# Tuning a minibinder against a DUF4272 protein

The target is a DUF4272 domain-containing protein from Cytophagales: MSAIERKQHIENLLKELDVFLHDDLPPLEEDSNVTLRAPQEIARRIIILTYLNCAAEDDVLRKQIVQFLQAEGVWDAASQEEKMLFTKPILTDEDVAKIYWRSEAIWLLMWTINKVDTLDLPIEEVNIPAMFSLLPAFMTSANNFIDSAATKSVSEIIDQSDLTFRLNWAAREAHLNGSQDFKFNRGILYERYHAINWVTRMKNEWD

The starting design is a 66-residue minibinder: GIEEIIASLKKQYAAAKKEYQERFGNGDDDLDDDEQDAKKKLERKIFILRRRITWLELFLAWLRSQ

Structure prediction before any mutation:
Amino acid sequence: MSAIERKQHIENLLKELDVFLHDDLPPLEEDSNVTLRAPQEIARRIIILTYLNCAAEDDVLRKQIVQFLQAEGVWDAASQEEKMLFTKPILTDEDVAKIYWRSEAIWLLMWTINKVDTLDLPIEEVNIPAMFSLLPAFMTSANNFIDSAATKSVSEIIDQSDLTFRLNWAAREAHLNGSQDFKFNRGILYERYHAINWVTRMKNEWD
Amino acid sequence: GIEEIIASLKKQYAAAKKEYQERFGNGDDDLDDDEQDAKKKLERKIFILRRRITWLELFLAWLRSQ
Repeated sequence: MSAIERKQHIENLLKELDVFLHDDLPPLEEDSNVTLRAPQEIARRIIILTYLNCAAEDDVLRKQIVQFLQAEGVWDAASQEEKMLFTKPILTDEDVAKIYWRSEAIWLLMWTINKVDTLDLPIEEVNIPAMFSLLPAFMTSANNFIDSAATKSVSEIIDQSDLTFRLNWAAREAHLNGSQDFKFNRGILYERYHAINWVTRMKNEWD
Repeated sequence: GIEEIIASLKKQYAAAKKEYQERFGNGDDDLDDDEQDAKKKLERKIFILRRRITWLELFLAWLRSQ
């Protein structure tokens, strides 16, 4: 499927979902022009974000987790912002809310490396106990999780990237126009768009 | 302990949800800027409390399984 054919297909899907998008947005990249993040890099990001969520409210636990991640050789995968959040003695409500929203990014990332088979429409927040059951047991080696990671096809990931791009834009239009009938969760869309842009290298940095 | 922390958070959560229902539960469309800001802050508080309880319950279950 070419980039223009994908654009048209996703636009038709938006109409079927009763999503109105005023702007005529461009197609995304052709599949052949996209190099995904390595699946091991994605897997390490998932591990970092999961542990940050586990310890958002407990500075003592965060310190123990940092030591664990260092011993496991995963700590260096953390971004500058993630390292700061792990090491701040006091997190603001804004910091904590940002950390907790990242659970939606975790779910998208798990889908990109085949730890999750299907990705529901972005209506309901992730089922955190169900997600947690698919991750390595707390404070145990993540090596098998990381080593077994394999991405979905470029085509599948760019399909999701195109959908998330257009849905996120439609959410912005609905917000700016004061529409109260937009049925998708803007927080979930933001997190999925953030994560998929990093996976497809539309953004170079996770932060 | 952890069980006492969870119980305290559940009380805070219930109180915050009651406040939200009383102040904003009828879907008031006539909120001014200050009322919209208060609504968003309370929604954030409720979200944070819900997630704290969820993660602590998972941690407690893990401790009991050791």

The binder's second helix lies across a site with an aromatic and greasy middle (target Y100, W101, I128, F132 and F138) and acidic edges (target E57, D93 and E125). All structures and binding effects here are computed, not measured. Each variant is built on the best design so far, called the parent, and compared with it. Swaps always refer to binder residues.

## F47Y+R50Y+R51Q+R52T

Problem: How would you describe the impact of these swaps on predicted binding?

Solution: Strongly negative, most likely. In the parent, F47 rests on target Y100 and W101, while the three arginines form salt bridges with target E57, E104 and E125. The variant has no reliable pose. Removing three positive charges beside acidic residues may contribute.

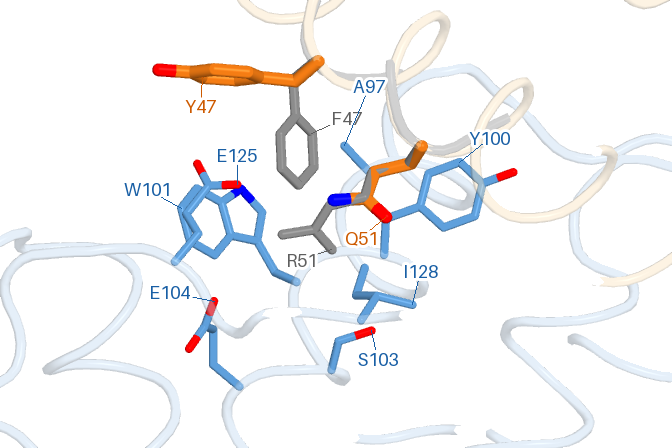
R51Q and F47Y overlaid on the parent's pose near target Y100, W101 and E125, with old side chains gray, new ones orange and target residues blue. In every panel, a dashed line is a polar contact in that particular model; the text follows the consensus of the predictions, so the two can differ.

## R52A

Problem: In terms of predicted binding, is R52A an improvement or a regression?

Solution: An improvement. Alanine gives up the salt bridge to target E57 but still touches E57 and Y100. Further along, binder W55 gains target M131, and binder W62 gains target M139 and a hydrogen bond to the F138 backbone. The smaller side chain may let the helix settle better. This variant becomes the parent.

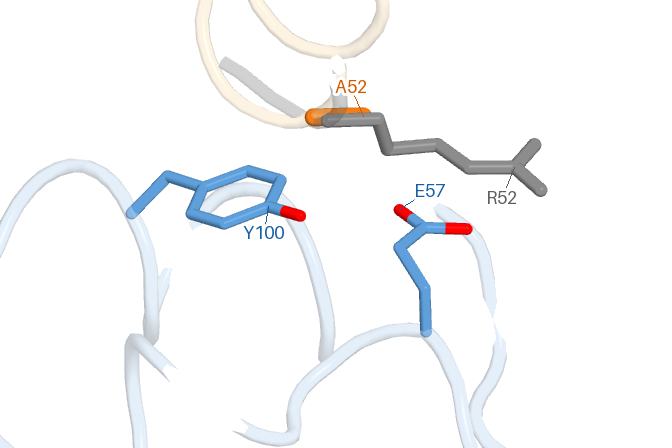
R52A beside target E57 and Y100.

## F47K+R51W+W55H+W62D

Problem: Is this set expected to gain affinity?

Solution: No, predicted affinity falls sharply, and no dependable pose emerges. Three large aromatics become polar or charged, including W55, which hydrogen-bonds to target N53 and nestles among C54, Y100, I128, M131 and F132. The lost greasy surface is a plausible cause, though R51W also removes salt bridges.

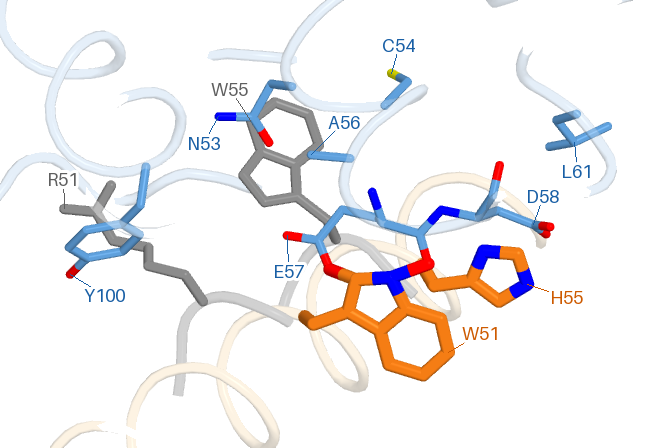
W55H and R51W with target N53, C54, E57 and Y100.

## R50F+A52S+F59Q+W62M

Problem: What do these swaps do to modelled binding?

Solution: They most likely weaken it greatly. In the parent, R50 pairs with target E125, A52 touches Y100, and F59 and W62 both cover F138. The variant's placement is uncertain, but stripping both rings from that hydrophobic patch may be costly.

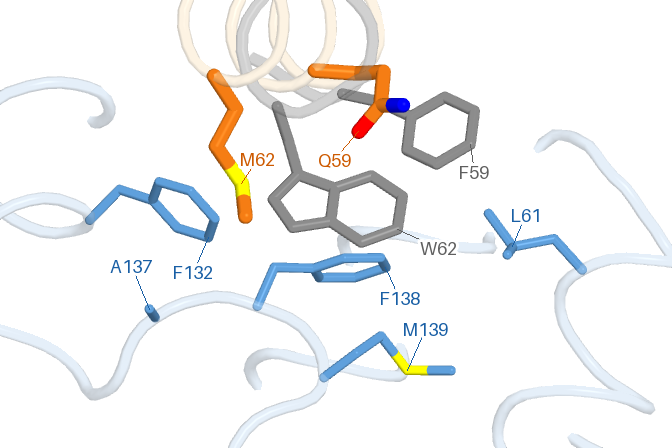
F59Q and W62M overlaid on the parent's pose near target L61, F138 and M139.

## D28T+A52I+T54V+W62M

Problem: Does this variant improve or regress in predicted binding?

Solution: It regresses badly, with no convincing pose. Binder D28 is a loop residue without steady target contact, and T54 leans on target I128. Isoleucine might crowd position 52, and methionine cannot make tryptophan's side-chain hydrogen bond, but neither effect is isolated.

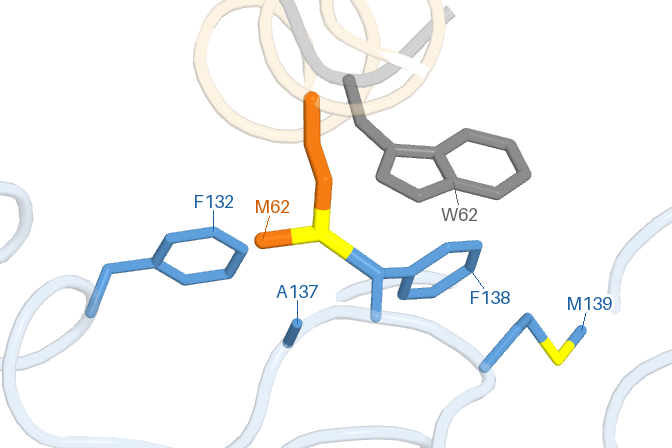
W62M near target F132, F138 and M139.

## F47I+R50H+R51A+F59Y

Problem: Should we expect these swaps to raise affinity?

Solution: No, computed affinity drops steeply, and the binder finds no clear position. The swaps remove the ring against target W101 and both arginines serving E125, and add a hydroxyl near F138. Lost charge pairing is one possible explanation.

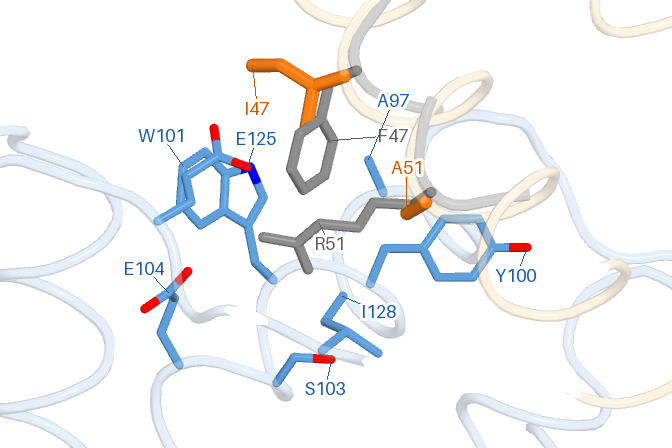
R51A and F47I overlaid on the parent's pose near target Y100, W101 and E125.

## I5K+R44M+R51K+F59L

Problem: How would you describe this set's effect on predicted binding?

Solution: Positive, most likely. Position 5, in the first helix, had no steady contact and now forms a salt bridge with target E57. M44 touches target D93 and E94 as well as A97. K51 keeps the E125 salt bridge and packing against Y100 and I128, but loses arginine's links to E104 and the Y100 backbone. L59 keeps target F138 and releases L61. The new contacts may outweigh the losses, though no single swap can take credit. All four carry forward into the new parent.

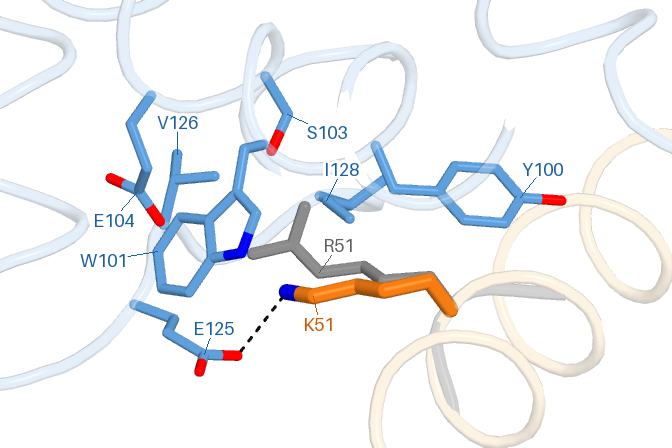
R51K among target Y100, E104, E125 and I128.

## I48E+A52L+W55I+L59F

Problem: For modelled binding, is this a step forward or back?

Solution: A long step back, leaving no trustworthy pose. Binder I48 sits against target D93, V96 and A97, so glutamate there could be repelled by D93. Meanwhile position 52 grows, W55 loses its broad ring, and position 59 regains phenylalanine. Their separate effects are unknown.

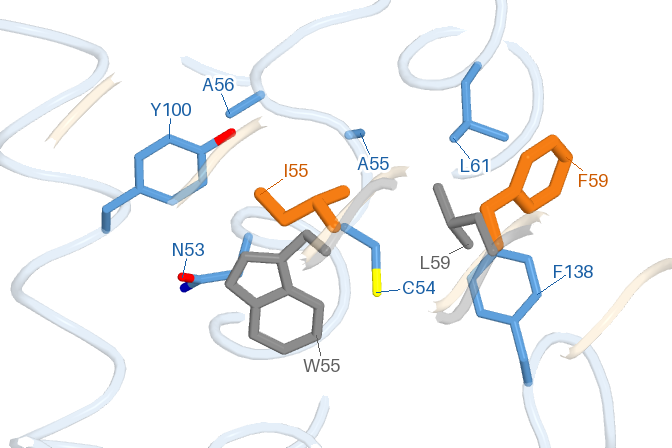
W55I and L59F overlaid on the parent's pose near target N53, C54, Y100 and F138.

## I48V+K51Y+W55Q+W62F

Problem: Is this a gain-of-affinity combination in the predictions?

Solution: No, predicted affinity is much lower, and the pose is unresolved. Besides trimming I48, the variant removes K51's charge beside target E125 and both interface tryptophans. Glutamine probably cannot fill the space W55 occupies, and phenylalanine has no hydrogen-bond donor for the target F138 backbone.

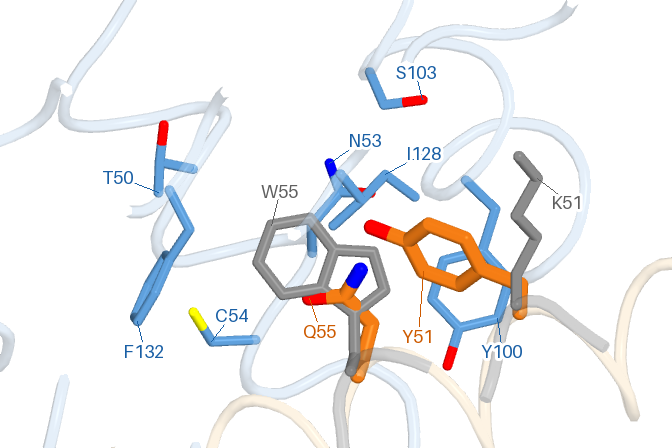
W55Q and K51Y overlaid on the parent's pose near target N53, Y100, I128 and F132.

## R50K

Problem: What impact should R50K have on binding?

Solution: Negligible, most likely. Arginine forms a salt bridge with target E125, whereas lysine only grazes it. That bridge seems dispensable, perhaps because binder K51 also pairs with E125. The parent keeps R50.

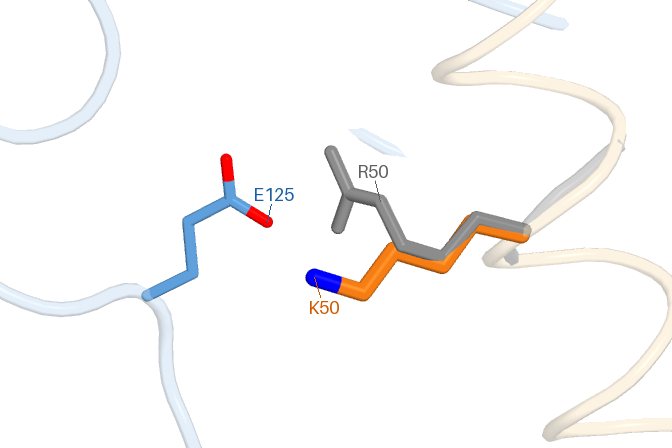
R50K beside target E125.

## F47Y

Problem: In predicted binding, is F47Y an improvement or a regression?

Solution: Neither; it performs on par. Tyrosine keeps the packing against target Y100 and W101 and adds a hydrogen bond to the W101 backbone. That bond may merely repay the cost of taking the hydroxyl out of water. F47 stays.

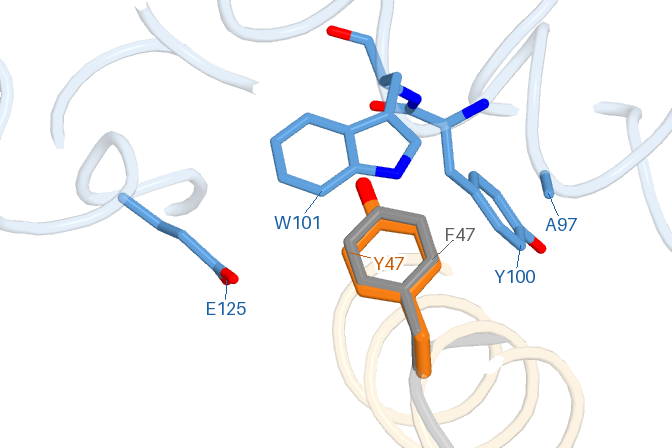
F47Y against target Y100 and W101.

## I48V

Problem: Is I48V predicted to be a gain-of-affinity swap?

Solution: No, computed affinity is essentially unchanged. Valine holds on to target V96 and A97 but loses D93, while binder F47 picks up A97. The hydrophobic part of the contact apparently suffices. I48 stays.

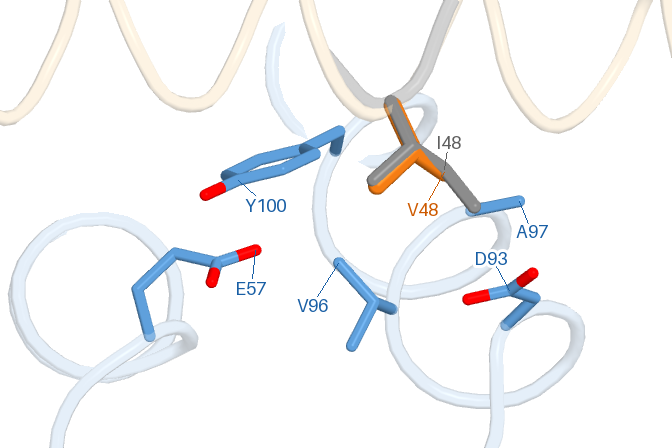
I48V near target D93, V96 and A97.

## K45N+R50Q+L58E+L59M

Problem: How do these swaps affect modelled binding?

Solution: Very negatively, most likely. N45 loses a faint contact with target D93, and Q50 only brushes E125. E58 keeps target P129 and F132 but loses I128, while M59 adds C54 and L61 to its F138 contact. A charge on the greasy patch at position 58 is a reasonable suspect, though not a proven one.

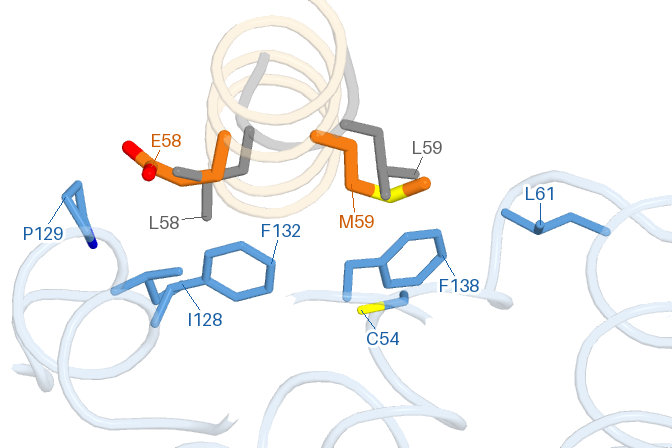
L58E and L59M near target L61, I128, P129, F132 and F138.

## I48S+R50K+L58Y+L59E

Problem: Is this variant expected to bind better or worse than the parent?

Solution: Far worse, with no settled pose. R50K is tolerated alone, which points toward the other swaps. They replace aliphatic side chains facing target V96, F132 and F138 with more polar ones, probably poorer partners for those surfaces.

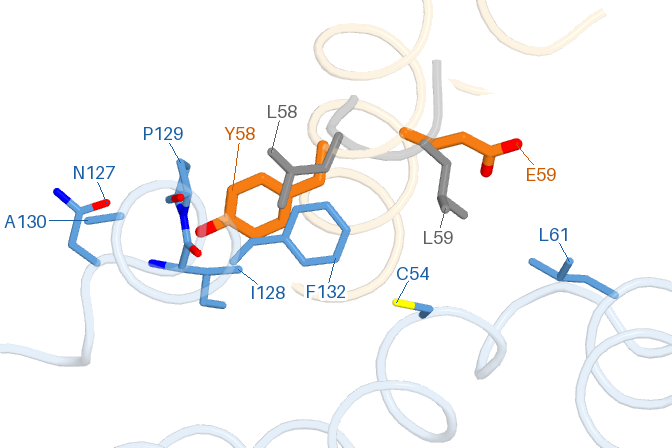
L58Y and L59E overlaid on the parent's pose near target L61, I128, P129 and F132.

## K45H

Problem: Does K45H increase predicted affinity?

Solution: No, it stays about level. Lysine makes only glancing contact with target D93, and histidine makes no lasting contact, so little seems to be at stake. K45 stays.

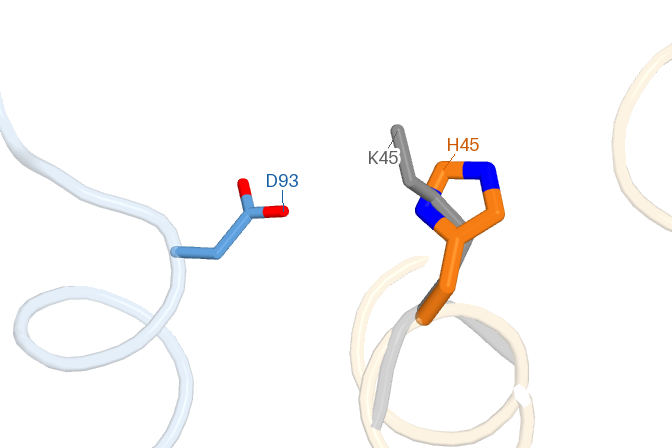
K45H near target D93.

## F47E

Problem: How would you describe the impact of F47E on predicted binding?

Solution: Strongly negative, most likely. The packing against target Y100 and W101 disappears, and glutamate sits near the like-charged target E125. Binder K5 also loses its salt bridge to target E57. Lost ring contact and repulsion probably act together.

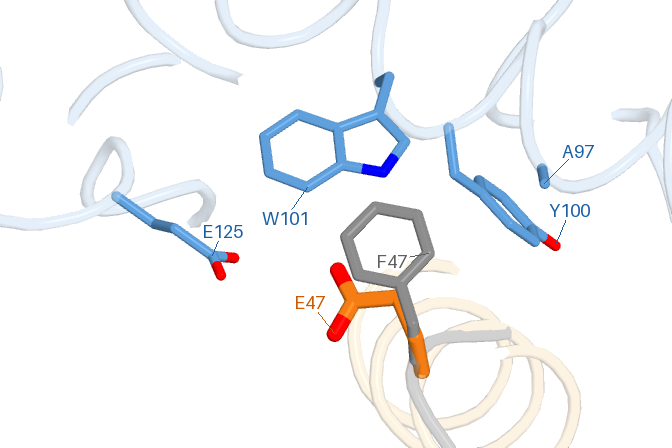
F47E near target Y100, W101 and E125.

## L58R

Problem: In modelled binding, is L58R an improvement or a regression?

Solution: A regression. Arginine still touches target P129 and F132 but loses I128. Binder F47 gains target A97, yet the K5 bridge to E57 and the W62 contact with M139 both go. As with glutamate here, a charged side chain seems a poor match for the hydrophobic patch.

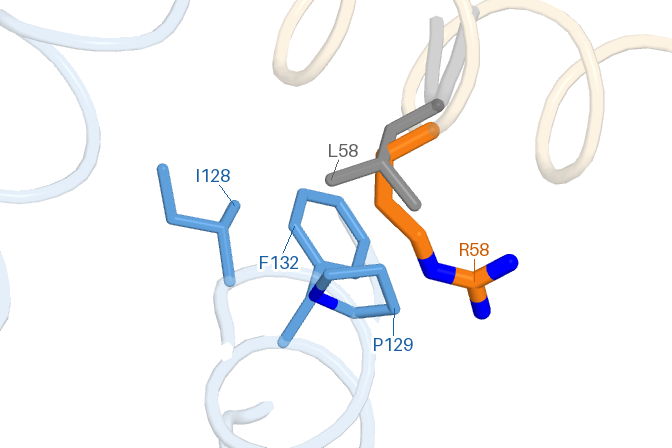
L58R beside target I128, P129 and F132.

## F47H

Problem: Is F47H expected to gain affinity?

Solution: No, predicted affinity is roughly unchanged. Histidine still lies against target Y100 and W101. Since phenylalanine, tyrosine and histidine perform alike while glutamate does much worse, a flat ring appears to be what matters. F47 stays.

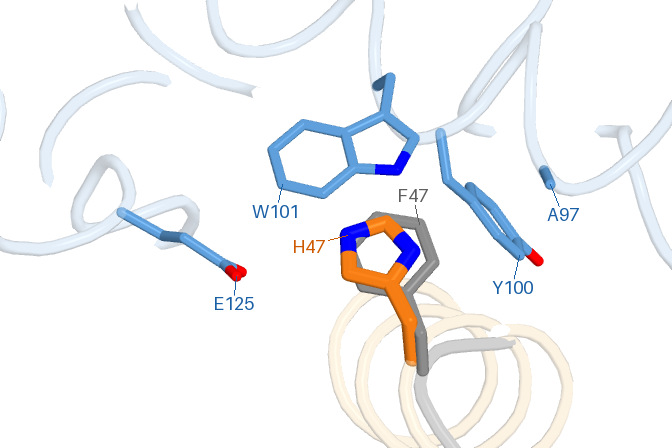
F47H against target Y100 and W101.

## The final design

The best design carries I5K+R44M+R51K+R52A+F59L. It is predicted to bind far better than the starting design, with a confidently modelled interface.

Its sequence is: GIEEKIASLKKQYAAAKKEYQERFGNGDDDLDDDEQDAKKKLEMKIFILRKAITWLELLLAWLRSQ

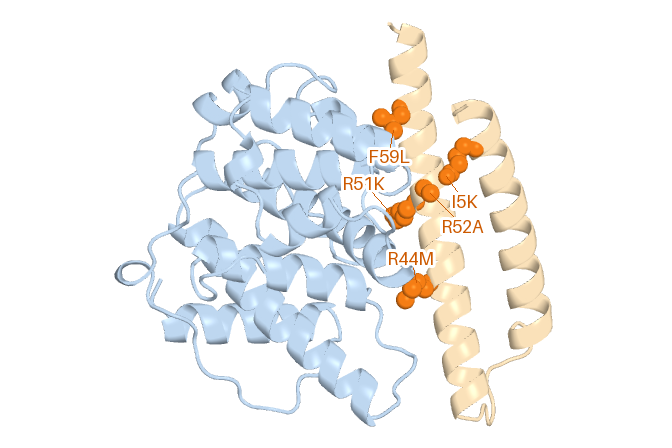
The final complex, with the target pale blue, the binder pale orange and side chains that differ from the start as orange spheres.

## What this target wants

The predictions favor a helix with a hydrophobic, ring-rich face. Binder position 47 needs a ring against target Y100 and W101, position 48 isoleucine or valine against V96 and A97, and position 58 does best with leucine on I128, P129 and F132. Small alanine beats arginine at 52.

Binder W55 anchors the modelled interface around target N53, Y100 and F132, while L59 and W62 cover F138. Every variant replacing either tryptophan fares far worse, though always alongside other swaps. At the acidic edges, the best design sets K5 against target E57, R50 and K51 against E125, and M44 beside D93 and E94. Positions 45 and 50 tolerate the single swaps tried.

The predictions argue against an acid at 47, a charge at 58, and replacing several of the main contact residues at once.